# Side-chain preferences of a minibinder against an Anopheles AGAP012000-PA-like protein

The target was the AGAP012000-PA-like protein of Anopheles, possibly a single domain of it.

Target sequence: MKNEVNQIKVNVFPTSCGSVNFKETNTYYIRPYGYKENSFLVLCDFENYFNLGGDWTVFQRRIHGSVDFHRNWTMYKIGFGDVSGEHWLGLEKLHLMTRSGRRELLVVLEDFDGNSTFALYDEFKIGSEANKYKLTVGKYSGTAAI

Starting binder: MSKINDPPAGGLALLRLVALQRMAELAAEDDDDDDDDDEEEEYEFEGDHGTYRARITKENGKYWLSIEPADPDAEPPPVEEYLVRER

Predicted starting complex, target first:
């Protein structure tokens, strides 16, 4: 646990993977701006995918199918799986991470031949639960047909 | 978002997010639990290499999501990662 417990009530956690000082791909606790609770754990991936740069937070990961994605609405709101492996982070956490400032969405797909492709959206936002987690995406780019 | 391309298509990348937005709408509107039937809503997303089906069902008062290729013999992409960052 990287929390400060009894001495300081300041945000000692990075606000995002971009604020992590040592850029090693690993799990980190983050506390997005305006989040009044403790932090939550995410996987920060500092890989320079497709020369796009790094500082990525992983919010969905499927690799070998060990985690069942046939889940109910409450589980999609809260998240399921282990963030260091296959997981869905949760719509509420995504809202907290995307409610201020501009965010990008990157989807990386690997085909059966082992070739990696991607879709990049230059804006990504998940609205509050009161706004039904409204999805906003920006301009598409990537290696897929448009 | 009526048509979504197959991997590496950008549209398929958004399928789960679009389906979840619809689930949020259904959950917000359902304040009368007057049936426990398998109510279904189905979204089909057509890509270059096949059609994917997102199925939203209501079972015992709870909404569930599945996403599968429409062709039962098709396989989903072996690796999927969704990432977000500040810009």
């Amino acid at each position: 646990m990287k929390n400060e417990v009894n001495q300081i009530k300041v945000n000692v956690f990075p606000t995002s993977c971009g604020s992590v000082n040592f850029k090693e791909t690993n799990t980190y606790y983050i506390r997005p701006y305006g989040y009044k609770e403790n932090s939550f754990l995410v996987l920060c991936d500092f890989e320079n995918y497709f020369n796009l740069g790094g500082d990525w937070t992983v919010f969905q990961r499927r690799i070998h199918g060990s985690v069942d994605f046939h889940r109910n609405w409450t589980m999609y709101k809260i998240g399921f799986g282990d963030v260091s492996g296959e997981h869905w982070l949760g719509l509420e956490k995504l809202h907290l991470m995307t409610r201020s400032g501009r965010r990008e969405l990157l989807v990386v797909l690997e085909d059966f031949d082992g070739n990696s492709t991607f879709a990049l959206y230059d804006e990504f936002k998940i609205g509050s639960e009161a706004n039904k987690y409204k999805l906003t995406v920006g301009k598409y780019s990537g290696t897929a047909a448009i | 978002m009526s048509k979504i391309n197959d991997p590496p298509a950008g549209g398929l990348a958004l399928l789960r997010l679009v389906a979840l937005q619809r689930m949020a709408e259904l959950a917000a509107e359902d304040d009368d639990d007057d049936d426990d039937d398998d109510e279904e809503e189905e979204y089909e997303f057509e890509g270059d290499h096949g059609t994917y089906r997102a199925r939203i069902t209501k079972e015992n008062g709870k909404y569930w999501l599945s996403i599968e290729p429409a062709d039962p013999d098709a396989e989903p992409p072996p690796v999927e990662e969704y990432l977000v960052r500040e810009r």

All structures and changes in binding described here came from calculation, not experiment.

## The C-terminal strand and its neighbors

The first mutant combined Glu75Val, Val79Met and Glu86Asp. In the binder, loop residue Glu75 lay against target Phe112, and Val79, in the C-terminal strand, paired its backbone with target Glu110. Further along, Glu86 formed a hydrogen bond with target Ser16 and a salt bridge with Arg103. Predicted affinity was essentially unchanged, and the starting design was retained. The replacements preserved all these interactions, probably because backbone pairing tolerates different side chains and aspartate keeps the charge of glutamate.

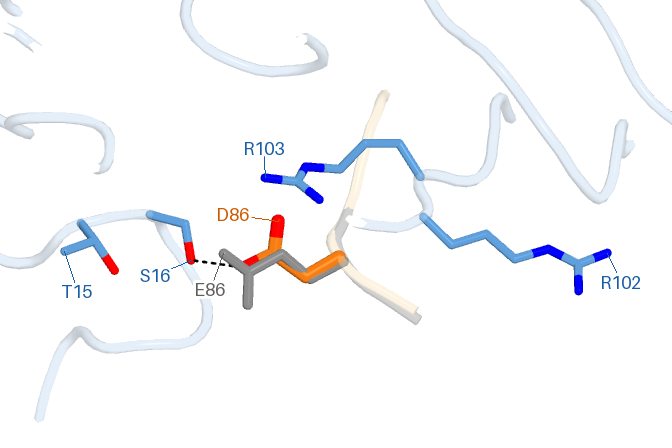
Glu86Asp near target Ser16 and Arg103, with the old side chain in gray, the new one in orange and target residues in blue. Dashes in these pictures mark polar contacts in a single prediction; some don't hold up in repeat predictions, and the text doesn't count them.

Tyr63Trp and Glu81Ile followed. Binder Tyr63, in the third strand, made a backbone hydrogen bond with target Trp73. Glu81 paired with the backbone of target Val108, hydrogen-bonded to Tyr49 and formed a salt bridge with Arg61, but also lay near the like-charged Asp45. The calculation favored this mutant, which became the best design so far. Both backbone interactions survived, while Ile81 gave up the glutamate's side-chain contacts. Relief of repulsion from target Asp45, or the preference of isoleucine for strands, may have outweighed the lost salt bridge, although neither mutation was tested alone.

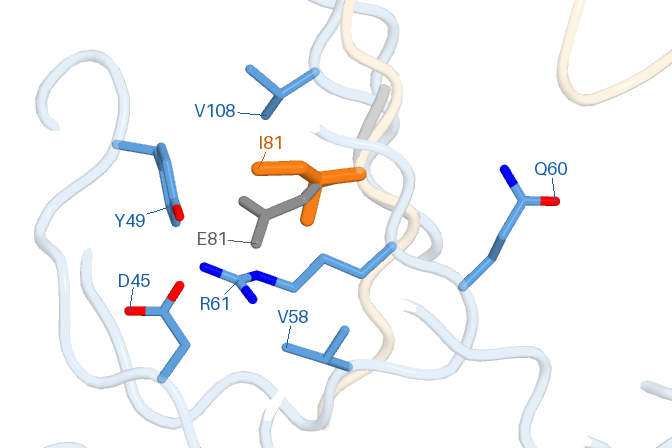
Glu81Ile among target Asp45, Tyr49, Arg61 and Val108.

The next mutant carried Ala9Glu and Tyr82Phe. Binder Ala9, in the N-terminal loop, grazed target Tyr140 and Ile146. Tyr82 paired with the backbone of target Phe59 and Gln60 and rested against both, as well as Trp88 and Val107. The mutant scored level with the best design so far and was set aside. Glu9 found no stable partner, and Phe82 kept everything except the Trp88 contact, suggesting that the tyrosine hydroxyl contributed little.

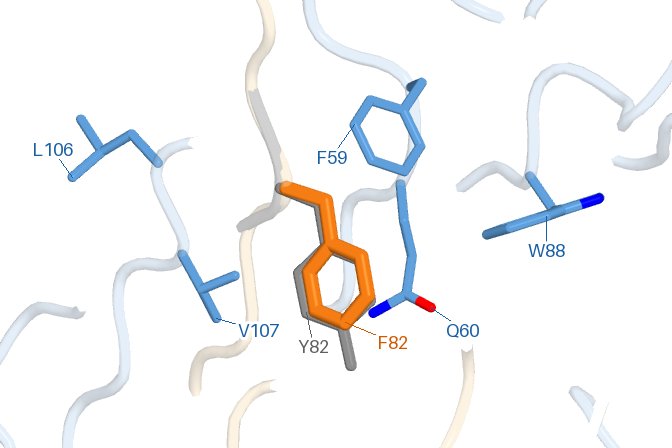
Tyr82Phe beside target Phe59, Gln60, Trp88 and Val107.

Tyr82Phe was then combined with Val18Leu and Ala27Val in the binder's helix, where Val18 only brushed target Leu135 and Ala27 lay on Trp73. The calculation showed no clear preference, and the mutations were not kept. Leu18 reached target Leu135 more fully, Val27 stayed on Trp73, and Phe82 again lost touch with Trp88. Slightly larger hydrophobic groups on the helix thus appeared to fit without a net benefit here.

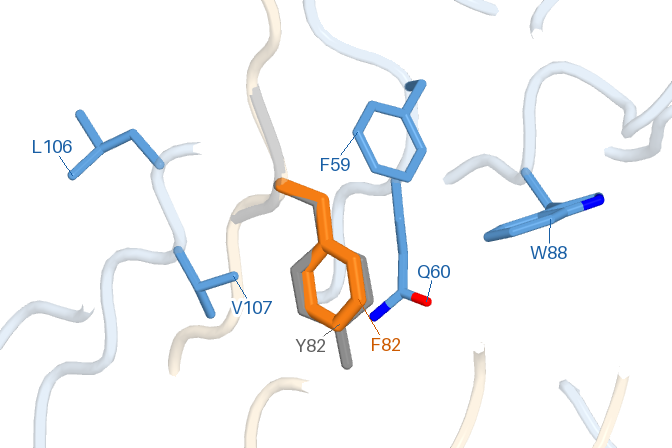
Tyr82Phe with target Phe59, Gln60, Trp88, Leu106 and Val107.

## The helix and the surface around target Leu135

Leu17Tyr, Gln21Ser and Tyr82Val were introduced together. Binder Leu17 touched target Leu135, Gln21 hydrogen-bonded to the backbone of that residue, and Tyr82 lay against Phe59, Gln60, Trp88 and Val107. The result was a predicted loss, and the mutant was discarded. Tyr17 extended into a hydrophobic pocket lined by target Phe59, Trp88, Leu94, Phe124, Ile126 and Leu135. Ser21, however, lost the hydrogen bond, and Val82 exchanged target Trp88 for Leu105. A buried hydroxyl, the shorter side chain at 21 or the missing ring at 82 could each have been responsible.

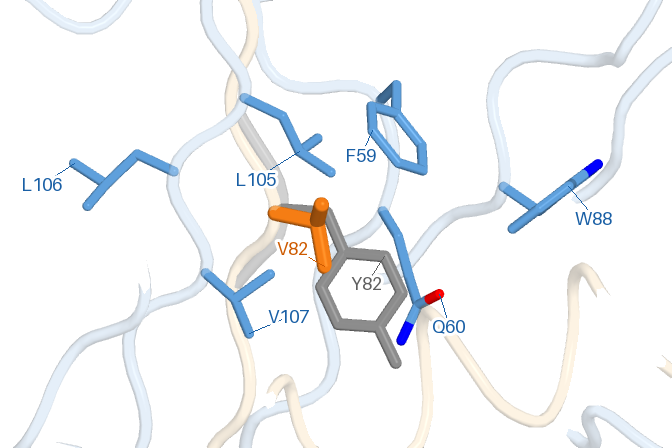
Tyr82Val near target Phe59, Gln60, Trp88, Leu105 and Val107.

Val18Leu and Ala27Val returned, this time with Gln21Glu. The original binder residues made, respectively, a glancing contact with target Leu135, a contact with Trp73 and a hydrogen bond to the Leu135 backbone. Predicted affinity increased, and all three mutations entered the best design so far. Glu21 kept the hydrogen bond and also settled against target Leu135, while Leu18 and Val27 behaved much like their predecessors. Elsewhere, binder Lys3 bonded to the Leu135 backbone, Pro8 met target Val137, and Leu17 shifted from Leu135 to Phe59.

Because Val18Leu and Ala27Val had brought no predicted gain alongside Tyr82Phe, Gln21Glu was the likeliest contributor, though it was not isolated. Its negative charge may have suited a site flanked by target Lys132 and Lys134.

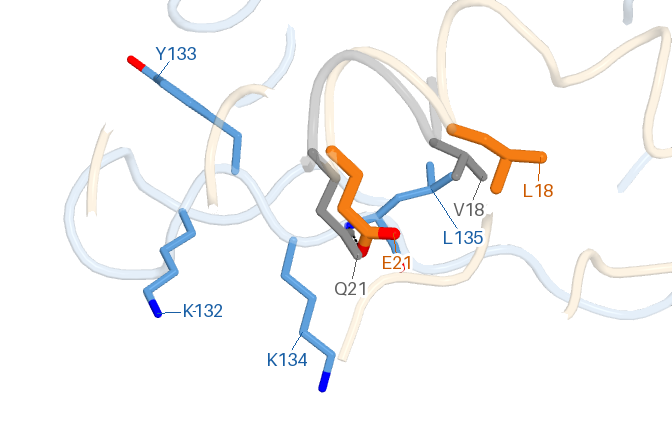
Gln21Glu and Val18Leu beside target Lys132, Tyr133, Lys134 and Leu135.

Arg16His and Leu17Phe altered adjacent helix positions. Binder Arg16 hydrogen-bonded to target Gln60 and Tyr76 and touched Phe69 and Trp88, with the like-charged Arg62 nearby, while Leu17 contacted Phe59. This mutant was predicted to bind about as well as the best design so far and was not adopted. Phe17 filled the pocket extending from target Phe59 and Trp88 to Phe124 and Leu135. His16 kept only Gln60 and Trp88, and binder Lys3 and Glu21 lost their bonds to the Leu135 backbone. Better packing may have offset the lost polar interactions.

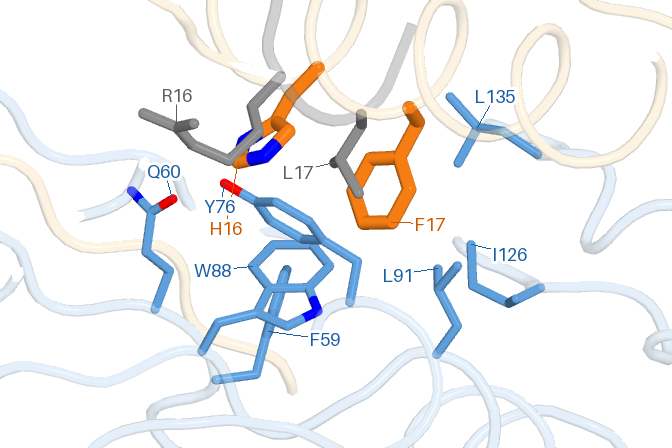
Leu17Phe and Arg16His among target Phe59, Gln60, Tyr76, Trp88 and Leu135.

Another helix mutant comprised Leu14Met, Leu17Val and Glu25Lys. Binder Leu14 sat on target Tyr121 and Val137, Leu17 on Phe59, and Glu25 at the margin of Lys132. It scored far below the best design so far and was dropped. Met14 added a contact with target Leu105, Val17 touched Leu135 in place of Phe59, and Lys25 lay against Lys132. Valine, which is short and poorly suited to helices, may have underfilled the pocket, and the adjacent lysines may have repelled each other.

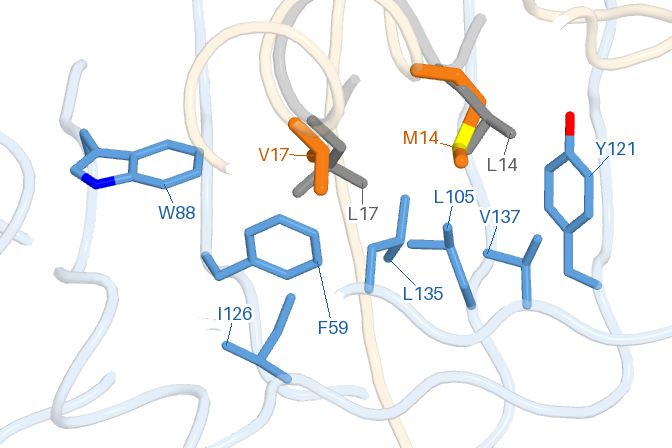
Leu14Met and Leu17Val with target Phe59, Leu105, Tyr121, Leu135 and Val137.

## The loops and the flanks of the interface

Ala9Glu was revisited with Pro76Phe. Binder Ala9 now touched target Tyr140 and hydrogen-bonded through its backbone to Tyr121, while Pro76, in the loop before the C-terminal strand, skimmed Arg62 and Phe112. Neither a gain nor a loss was predicted, so the mutant was left behind. Glu9 preserved the alanine's contacts, and Phe76 leaned on target Arg62. Binder Pro77 gained a backbone bond to Arg62 as Gly10 lost its own to Tyr121, changes that may have balanced.

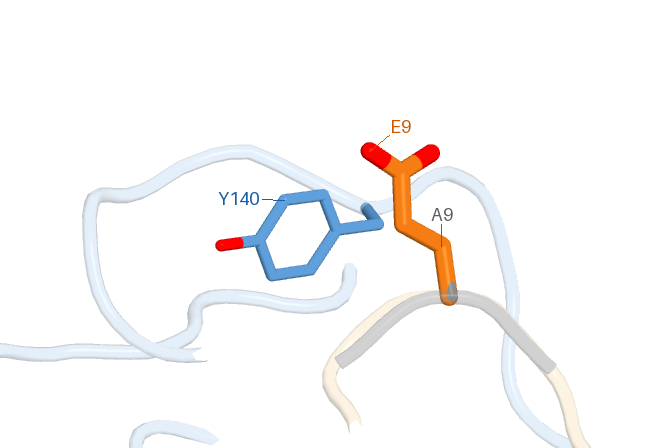
Ala9Glu next to target Tyr140.

The following mutant contained Glu25Gln, Val27Lys and Arg85Tyr. On the binder's helix, Glu25 lightly touched target Lys132 and Val27 rested on Trp73. Strand residue Arg85 lay on target Trp56, hydrogen-bonded to the backbones of Leu52 and Gly54, and engaged Glu104 through backbone pairing and a salt bridge. The calculation disfavored the combination, and it was not kept. Gln25 and Lys27 retained their partners. Tyr85 kept the backbone pairing and lay along target Gly54, Asp55 and Trp56, but lost the salt bridge and side-chain hydrogen bonds. This was a plausible cause, since a neutral ring cannot replace a positively charged donor among carbonyl and carboxylate groups.

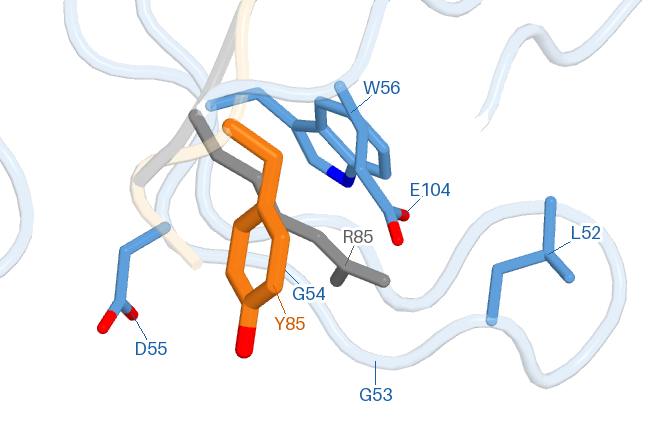
Arg85Tyr near target Leu52, Gly54, Asp55, Trp56 and Glu104.

Ala24Trp and Leu65Tyr each introduced an aromatic ring. Binder Ala24 was nestled against target Trp73, Lys132 and Tyr133, and Leu65, in the third strand, paired with the Arg71 backbone and touched Tyr76. Predicted affinity decreased sharply, leaving the best design so far in place. Trp24 lost target Tyr133, whereas Tyr65 kept the leucine's partners. Binder Arg16 also lost its bond to target Tyr76, and Glu80 its salt bridge with Arg62. One or both rings were probably too bulky and disturbed the seating of the binder.

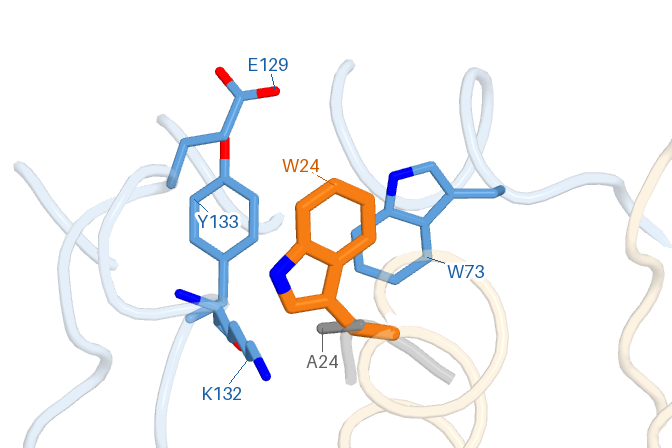
Ala24Trp among target Trp73, Glu129, Lys132 and Tyr133.

At the binder's C-terminus, Glu86Ser was paired with Arg87Trp. Glu86 hydrogen-bonded to target Ser16 and touched Arg103, while Arg87 paired with the Arg102 backbone and lay against Glu104. Predicted binding held steady, and neither mutation was retained. Ser86 lost target Ser16, and Trp87 added packing on Arg102 with the backbone bond intact. The chain end seemed to depend little on these particular side chains.

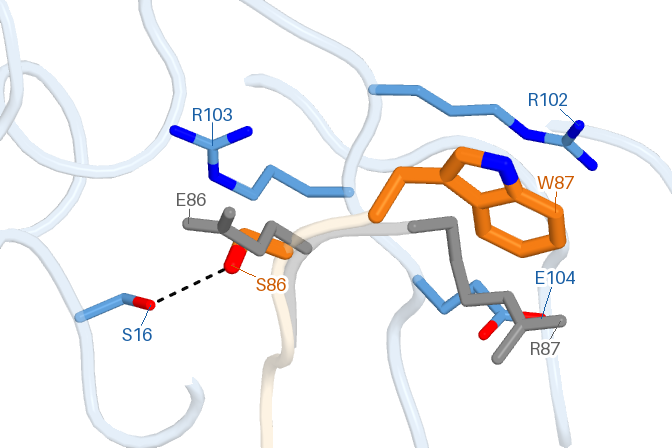
Arg87Trp and Glu86Ser with target Ser16, Arg102, Arg103 and Glu104.

## Contacts along the helix and strand

Leu14Phe and Glu21Arg changed the helix residues that rested on target Tyr121 and Val137 and bonded to the Leu135 backbone, respectively. The mutant was predicted to bind worse and was discarded. Phe14 traded target Tyr121 for Leu105, and Arg21 lost the hydrogen bond, only grazing Lys132 and Leu135. Binder Lys3 and Gly10 also lost their hydrogen bonds to the target. The ring may have displaced the N-terminal loop, and a positive charge was probably ill suited to the neighboring target lysines.

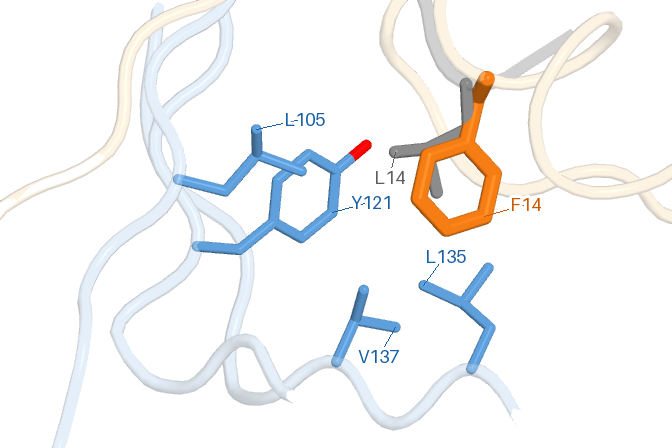
Leu14Phe near target Leu105, Tyr121, Leu135 and Val137.

Leu18Phe, Glu80Ile and Glu86Lys came next. Binder Leu18 lay at the edge of target Leu135, Glu80 joined Arg62 by backbone pairing and a salt bridge while touching Leu109, and Glu86 contacted Ser16 and Arg103. A predicted loss resulted, and the mutations went no further. Phe18 remained peripheral, Ile80 kept only the backbone bond, and Lys86 lost target Ser16 while staying against Arg103. Since Ser86 had shed the Ser16 bond without evident cost, the missing salt bridge at 80 or charge repulsion at 86 was the more likely explanation.

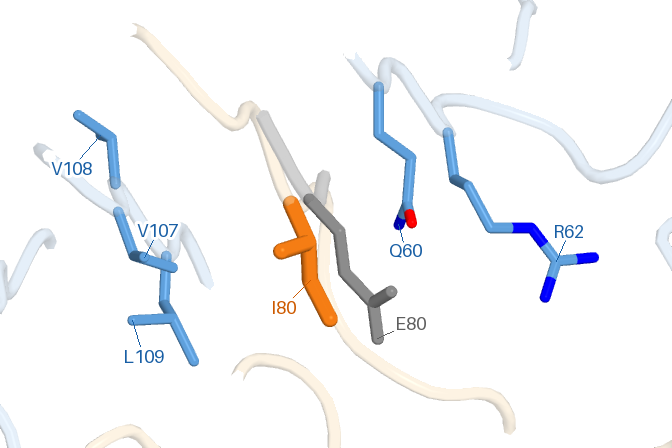
Glu80Ile beside target Gln60, Arg62 and Leu109.

In the binder's helix, Leu17Asn, Glu21Gln and Val27Tyr replaced the residues contacting target Phe59, Leu135 and Trp73, respectively. The mutant scored below the best design so far and was not carried forward. Asn17 moved from target Phe59 to Leu135, Gln21 kept its hydrogen bond, and Tyr27 remained on Trp73. A polar amide probably suited the hydrophobic pocket poorly, and the loss of charge at 21 may have added to the cost.

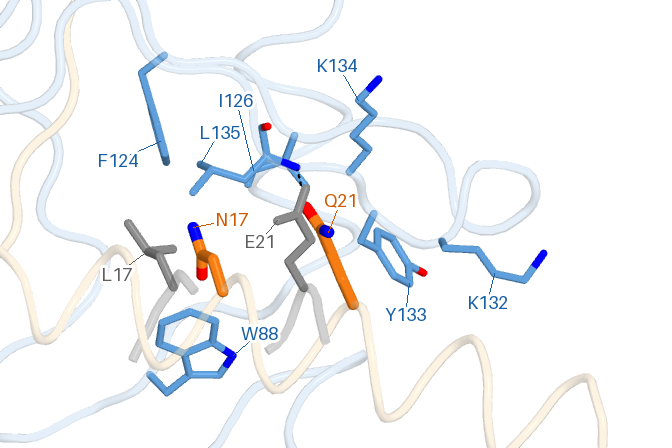
Leu17Asn and Glu21Gln with target Trp88, Phe124, Ile126, Lys134 and Leu135.

Ala28Glu was combined with Arg87His. Binder Ala28, on the helix, touched target Lys132, and Arg87 contacted the Arg102 backbone and Glu104. The calculation could not separate this mutant from the best design so far, which was kept. Glu28 stayed against target Lys132 without forming a salt bridge, and His87 added packing on Arg102 and a hydrogen bond to Glu104. Such peripheral contacts may have been too exposed to water to matter.

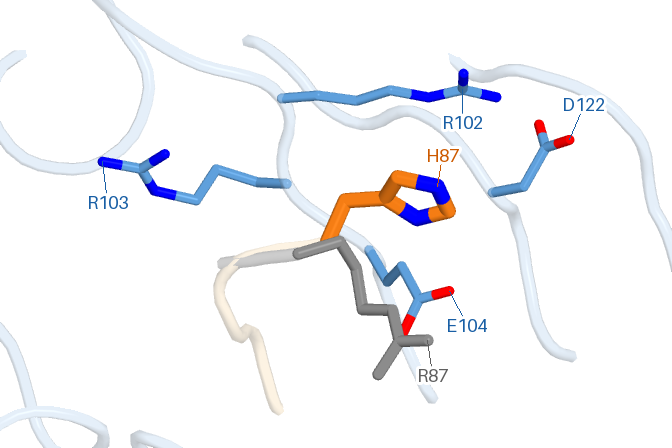
Arg87His near target Arg102, Arg103, Glu104 and Asp122.

## The interface as a whole

The best design overall carried Val18Leu, Gln21Glu, Ala27Val, Tyr63Trp and Glu81Ile. It was predicted to bind better than the starting design, and its interface was modelled with confidence.

Final binder: MSKINDPPAGGLALLRLLALERMAELVAEDDDDDDDDDEEEEYEFEGDHGTYRARITKENGKWWLSIEPADPDAEPPPVEIYLVRER

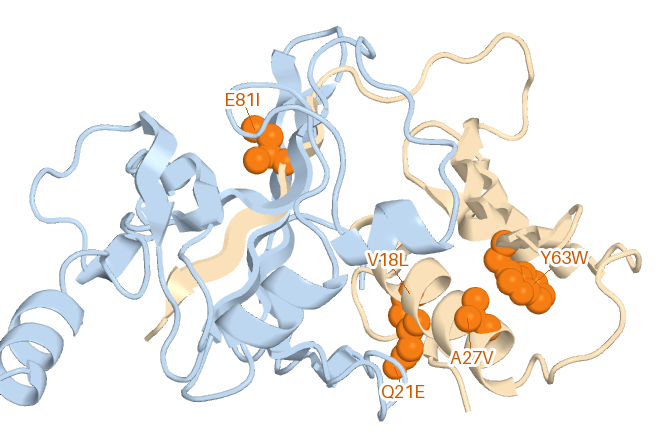
The final complex, with the target in pale blue, the binder in pale orange and side chains that differ from the start as orange spheres.

The modelled interface rested on backbone pairing by binder residues 79 to 87, a shorter pairing at 63 and 65, and one face of the helix. Because mutations came in groups, preferences at single positions remained inferences. Along the C-terminal strand, the predictions favored an acid at 80 for target Arg62, isoleucine over glutamate at 81 near Asp45, an aromatic ring at 82 against Phe59, and arginine at 85 for Glu104 and nearby carbonyls. Hydrophobic Leu83 and Val84 were never varied. On the helix, the predictions favored leucine at 14, leucine or phenylalanine in the pocket at 17, glutamate at 21 near the target's lysines, and a small residue at 24 beside Trp73.

Binder positions 9, 75, 76, 79, 28 and 87 tolerated the replacements tried. The calculation disfavored mutants with small or polar residues at 17, added bulk at 24 and 65, a lost charge at 80 or 85, or a positive charge at 21, 25 or 86 facing the target's lysines and arginines.